Scientist: The starting design is a nanobody against a group-specific protein from Terrilactibacillus.

Target: MIDPTMFDNLKVVLEGIIYDFEMDDRLTILDRTDSIDLAKLNKSYIIDFKRLRGKTSVTLSMTSDLHTLATELLEEDMTDLACQFQLTFHTPIKNPKTDCEALLFIINKHWRQFHPTITQRISYIYPGHHHYSNAIQLKFEDGLTEAEIDDLHSLMTIIVETLNSIDLIFK

Nanobody: EVQLVESGGGLVQAGESLRLSCAASGSSLSDEFIGWYRQPPGKQREGVAAIYKGTTLLYAESVKGRFAISKANAKNTVYLQMNSLRPEDTAVYYCKVAEGDDDYWGQGTQVTVSS

Predicted complex (target, then binder):
């Protein structure tokens, strides 16, 4: 009989907060994946959502790799180990250069204090030259541990505020 | 093509004001994206204020209420009015214009705020 892992505890709390936001009509869930990668032996929780009437969606991804899971199950020192955490905002754009600069400005307004690594991936379905998609990825070096459980509600609030800011600019 | 020249920097005391100017030459500025950025000593360049699609104004949280961005179309110039300056506002300030597939940067102007 094994106690719940850090990943399991974080997932339960985070999912509960997300469902509370959905019950309050602050977001709508688009997709959810709770999986184990049999090749890498890692656990992943991935959830996609948007504001109720928004166009911008976000993918929240939390992953615990084999090393982290094994260290915890063997009751070894968890110092410096965390669940990997990233966000990816998805929004249609028309002018990649200028729209990406505005999106970067908005992302930094909400997220600079957390020092994320921000990358933007622009794509289109050929030959639709003026119908681009932007996937804006935020990676957080520190990840999540149980020490951040009390901060997860604030994290969700910032995510929804970011969705709102993007939707207001990119109607 | 488009050249951007910043001016108006200098040394000031905390609480004072400065107005930075970014004059464009070569062609008329589009309002697609025009922004002011700053690079504090030993830190990475960060966004300060921007105009997006002509009228949408964006401000970093740290400068909201103290700084104002504006554009004078007749002079082909973008301004940054900086009020209630603080020592942490010390930086090289750059203007940037992005339109279509191009971006253009100015050379930068130093702003130093002493306590």

Numbering runs sequentially along each chain. How does it sit?

Colleague: Structures and binding outcomes here are all computed, not measured. The nanobody lies against a mostly helical patch. Its F33 and Y52 flank target A102, its A50 and L58 rest on target F105, and its E46, K96 and D103 form salt bridges with target R112, E101 and K97, respectively. Each mutant is compared with the template, the best design so far.

Scientist: Binder F33, in CDR1, contacts target T98, E101 and A102; binder L58, in CDR2, contacts target F105 and I169. What do F33->Y and L58->R together do to affinity?

Colleague: They lower predicted affinity sharply, leaving no reliable pose. Both add polarity against a largely nonpolar surface, and either could be responsible.

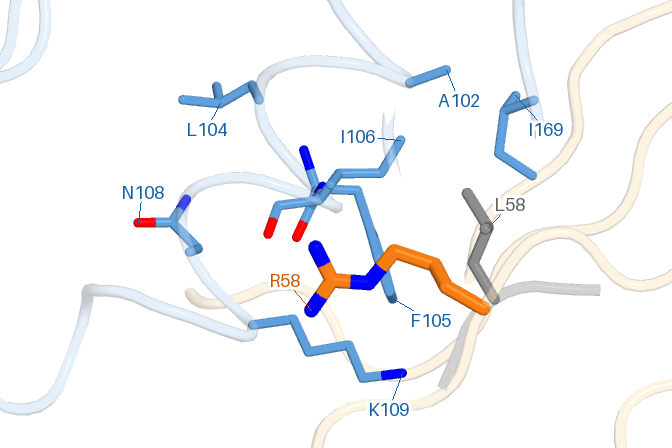
L58->R overlaid on the earlier pose near target F105 and I169, with the old side chain gray, the new orange and target residues blue. These views use one predicted model apiece and draw its polar contacts as dashes; the text follows the consensus of the predictions, so the two can differ.

Scientist: Binder Y52, in CDR2, hydrogen-bonds to target D99 and packs against A102, I169 and F170. Binder D102, in CDR3, grazes target K97. Are Y52->L and D102->T bad news?

Colleague: Yes, predicted binding suffers badly, with no dependable pose. The pair doesn't show which edit is at fault.

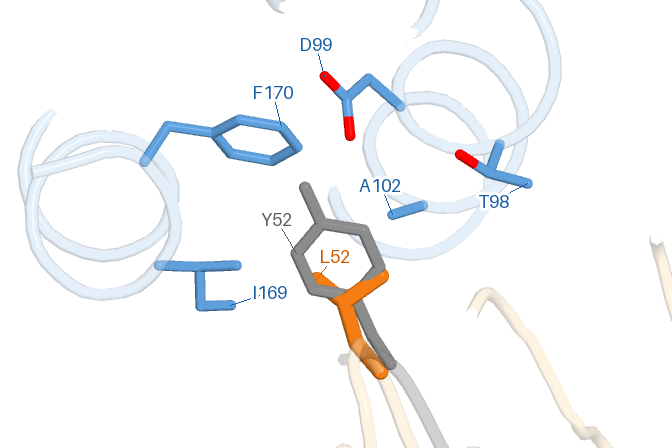
Y52->L beside target D99, A102, I169 and F170.

Scientist: With Y52->L alone, at those same contacts, is affinity gained or lost?

Colleague: Lost, heavily, in the prediction, and the pose is again uncertain. This edit suffices, probably because leucine lacks both the ring and the hydroxyl.

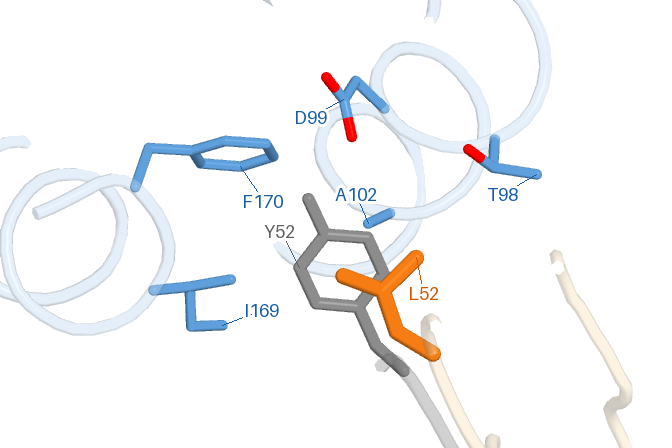
Y52->L alone, near target D99, I169 and F170.

Scientist: Tell me what Y52->I does alongside Y59->F. Binder Y59, also in CDR2, only brushes target F105 and K109.

Colleague: The pair lowers predicted affinity greatly. Isoleucine keeps only target A102, while binder F59 still just brushes the surface. Binder K53 reaches target F170 and binder E61 pairs with target K109, apparently without compensating.

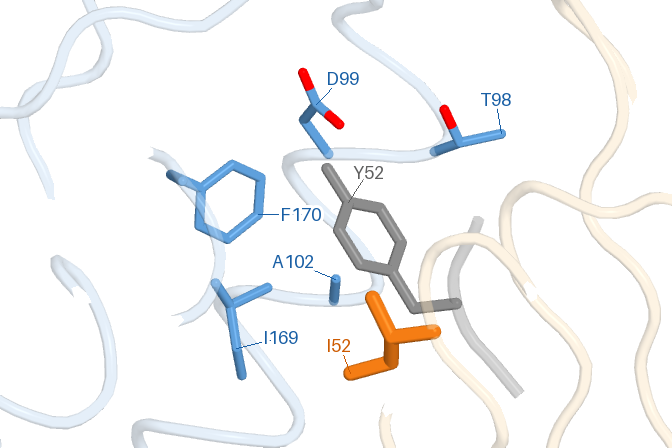
Y52->I near target D99, A102 and F170.

Scientist: Is Y52->F with L58->F bad news, given their contacts around target D99, F105 and I169?

Colleague: Yes, modelled binding falls steeply. Binder F52 keeps target A102, I169 and F170 but cannot hydrogen-bond to D99. Binder F58 lies against target F105, I106 and K109, and binder L57 moves in. The missing hydroxyl may matter, though the second edit clouds that.

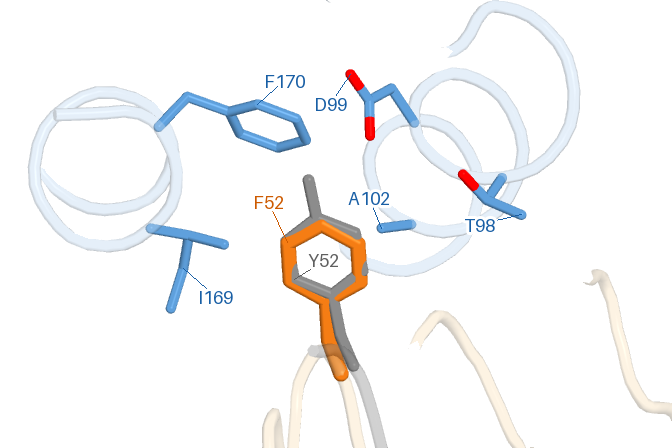
Y52->F among target D99, A102, I169 and F170.

Scientist: Binder A98, in CDR3, sits just within reach of target K97, T98 and E101. Does A98->T gain or lose affinity?

Colleague: Neither, as predicted, so the template stays. The threonine packs against target K97 and T98, and binder L58 adds target A102, without evident benefit.

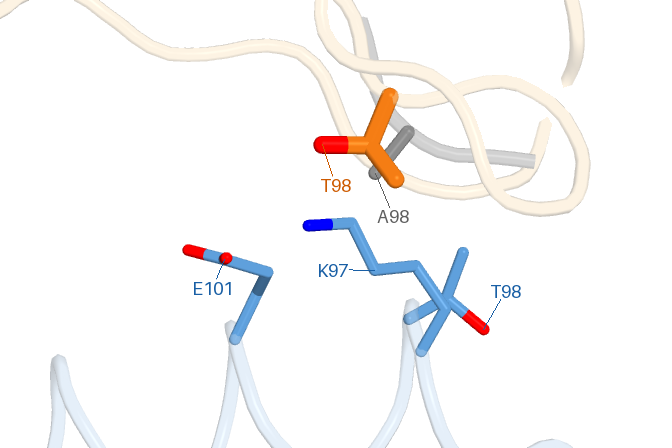
A98->T facing target K97, T98 and E101.

Scientist: What does F33->R do, replacing the ring against target T98, E101 and A102?

Colleague: It lowers predicted affinity drastically, and no trustworthy pose emerges. Arginine might seem suited to target E101, but the site likely needs flat, nonpolar packing.

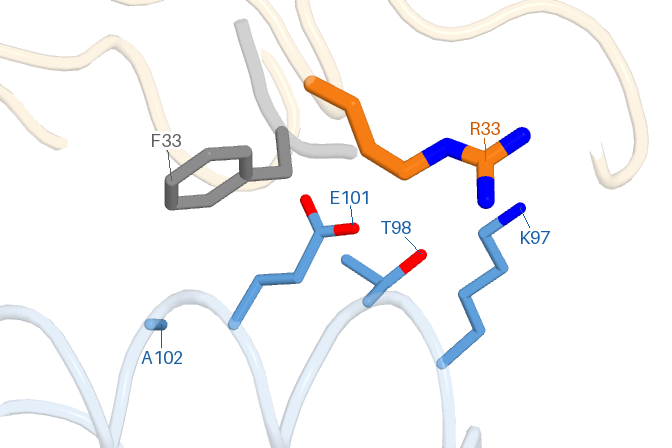
F33->R near target T98, E101 and A102.

Scientist: Binder D101, in CDR3, skims target K97. Is D101->Q bad news?

Colleague: Yes, predicted binding suffers. Glutamine skims the same lysine, while binder L57 replaces L58 on target F105. Losing negative charge near that lysine could explain the drop.

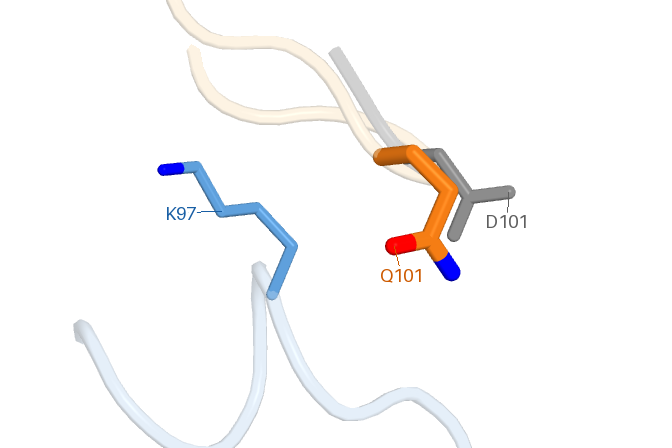
D101->Q beside target K97.

Scientist: Do F33->V and D102->S gain or lose affinity? The ring covers target T98, E101 and A102, and the aspartate grazes target K97.

Colleague: They lose much of it in the model, with no convincing pose. Valine may be too short to replace the ring, but the serine could contribute.

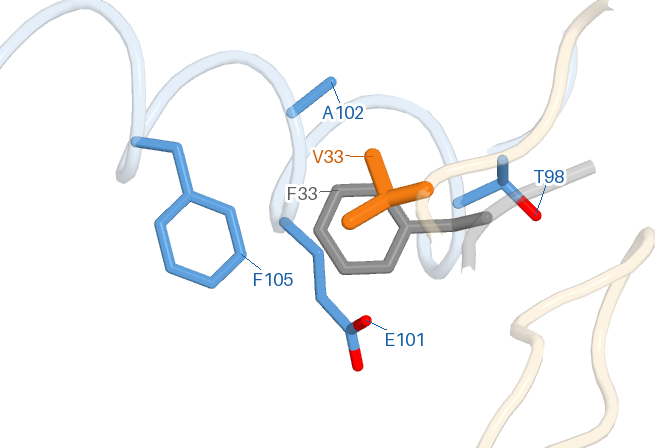
F33->V near target T98, E101, A102 and F105.

Scientist: In CDR3, binder G100 brushes target K97 and T98, and binder D103 forms a salt bridge with that lysine. What do G100->T and D103->E do?

Colleague: They leave predicted affinity about unchanged. Threonine makes only glancing contacts, and the glutamate loses the bridge and sits near like-charged target E101. The bridge seems dispensable, unless something offsets its loss.

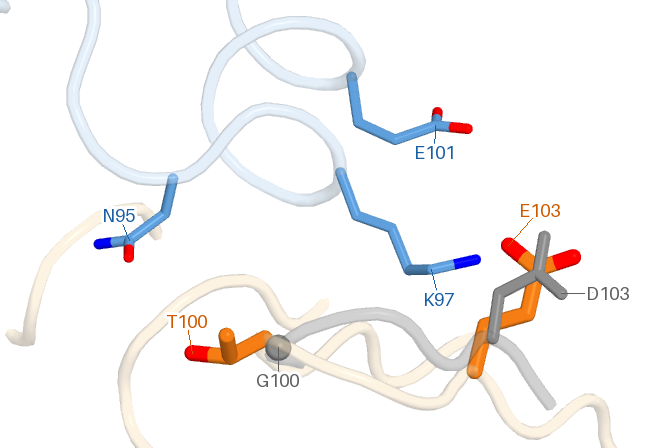
D103->E and G100->T near target N95, K97 and E101.

Scientist: Is G100->R, at that same lightly touching position, bad news?

Colleague: Yes, expected binding declines. Arginine only skims target N95, K97 and T98, and binder L57 again replaces L58 on target F105. Positive charge near the target lysine is a plausible cause.

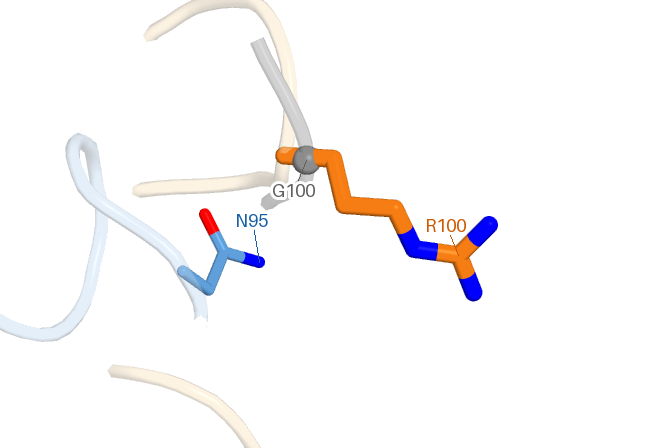
G100->R near target N95.

Scientist: Binder A98 hardly reaches target K97, T98 and E101, and binder E99 grazes target T98. Do A98->I and E99->I gain or lose affinity?

Colleague: They gain predicted affinity, and this mutant becomes the template. Binder I98 packs against all three residues, while I99 makes no lasting contact. Isoleucine plausibly fills space along their carbon-rich portions, though removing the glutamate could also help.

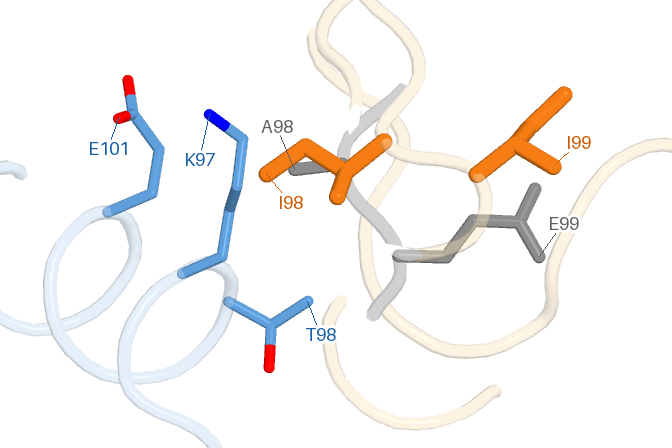
A98->I and E99->I by target K97, T98 and E101.

Scientist: Binder Y52 now touches target T98 as well as D99, A102, I169 and F170. What does Y52->R do?

Colleague: It lowers predicted affinity severely. Arginine forms a salt bridge with target D99 and a hydrogen bond to the I169 backbone, but gives up T98 and A102. Binder E32 also leaves target T98. Those polar bonds apparently cannot replace tyrosine's fit.

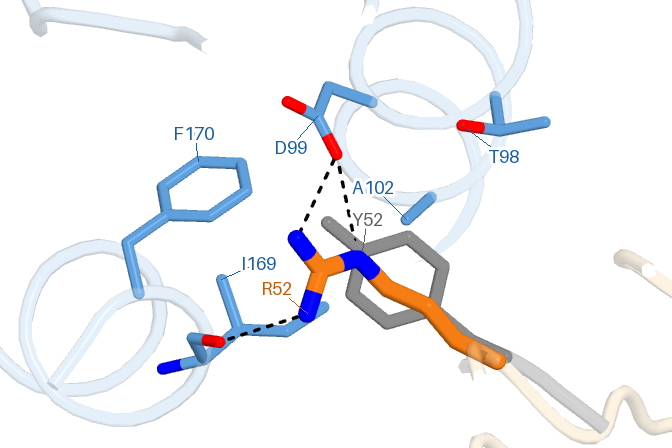
Y52->R among target D99, A102, I169 and F170.

Scientist: In this template, binder F33 rests on target T98, E101 and F105. Is F33->N bad news?

Colleague: Yes, computed binding suffers greatly. Asparagine retains only target T98, which binder E32 loses. A small polar side chain probably leaves the ring's space unfilled.

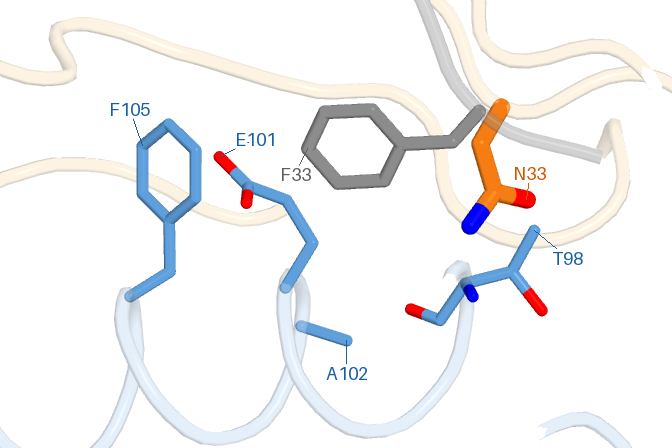
F33->N near target T98, E101 and F105.

Scientist: Binder D31, in CDR1, has no consistent target contact. Does D31->A gain or lose affinity?

Colleague: It gains in the prediction, and joins both isoleucines in the template. Alanine makes no consistent contact either, so direct contacts don't explain the gain.

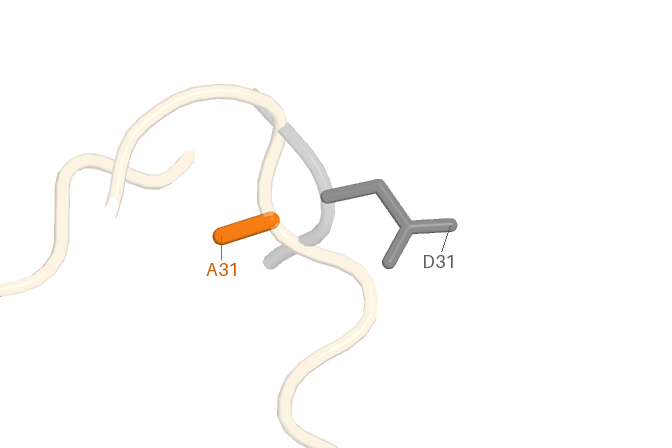
D31->A, with no target residue close enough to draw.

Scientist: Binder Y52 keeps its contacts. Binder Y59 now lies against target L104, F105, N108 and R112, hydrogen-bonding to N108 and, backbone to backbone, K109. What do Y52->W and Y59->I do?

Colleague: They lower predicted affinity sharply, with no credible pose. Tryptophan may crowd its site and isoleucine cannot make the side-chain hydrogen bond, but the effects aren't separable.

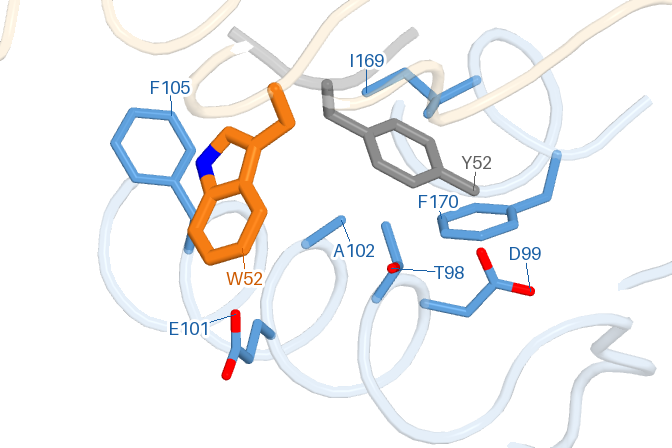
Y52->W near target D99, A102, I169 and F170.

Scientist: Binder F33 now covers target T98, E101, A102 and F105, while binder I99 has no stable contact. Are F33->W and I99->E bad news?

Colleague: Yes, predicted binding weakens. Tryptophan loses target T98, and binder Y37 and A50 come off target F105. The larger ring may displace its neighbours, though the restored glutamate, itself without steady contact, could share responsibility.

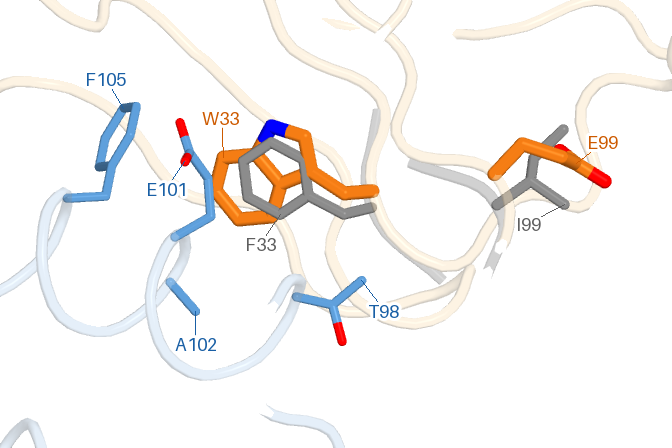
F33->W and I99->E, with target T98, E101, A102 and F105.

Scientist: Which design is best overall?

Colleague: The template carrying D31->A, A98->I and E99->I. Its modelled interface is confident, and its predicted binding is far better than the start's.

Final design: EVQLVESGGGLVQAGESLRLSCAASGSSLSAEFIGWYRQPPGKQREGVAAIYKGTTLLYAESVKGRFAISKANAKNTVYLQMNSLRPEDTAVYYCKVIIGDDDYWGQGTQVTVSS

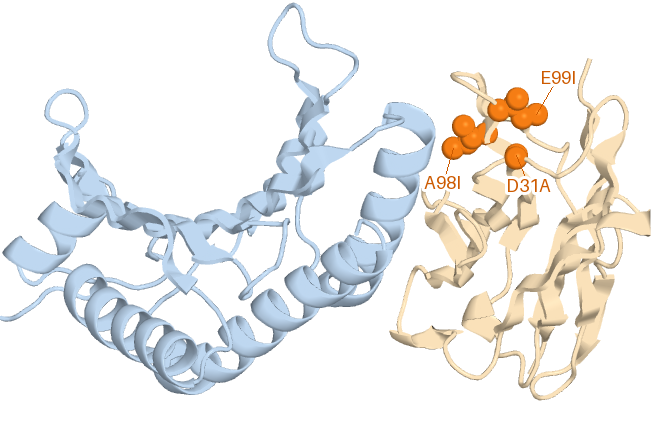
The final complex, with the target pale blue, the binder pale orange and changed side chains as orange spheres.

Scientist: What does this target want from a binder?

Colleague: The predictions favor nonpolar packing around target A102, F105, I169 and F170, edged with polar bonds. They favor phenylalanine at binder 33 and tyrosine at 52, whose hydroxyl reaches target D99; every mutant altering either fares worse. Binder Y37, A50, L57 and Y59 surround target F105, with the two tyrosines hydrogen-bonding to target E101 and N108, respectively. Binder E46, K96 and D103 supply salt bridges.

They also favor isoleucines at binder 98 and 99 as a pair, with 98 doing the packing, and alanine at 31. Avoid shrinking or charging the rings at binder 33 and 52, adding positive charge at 100, or neutralizing binder D101 near target K97.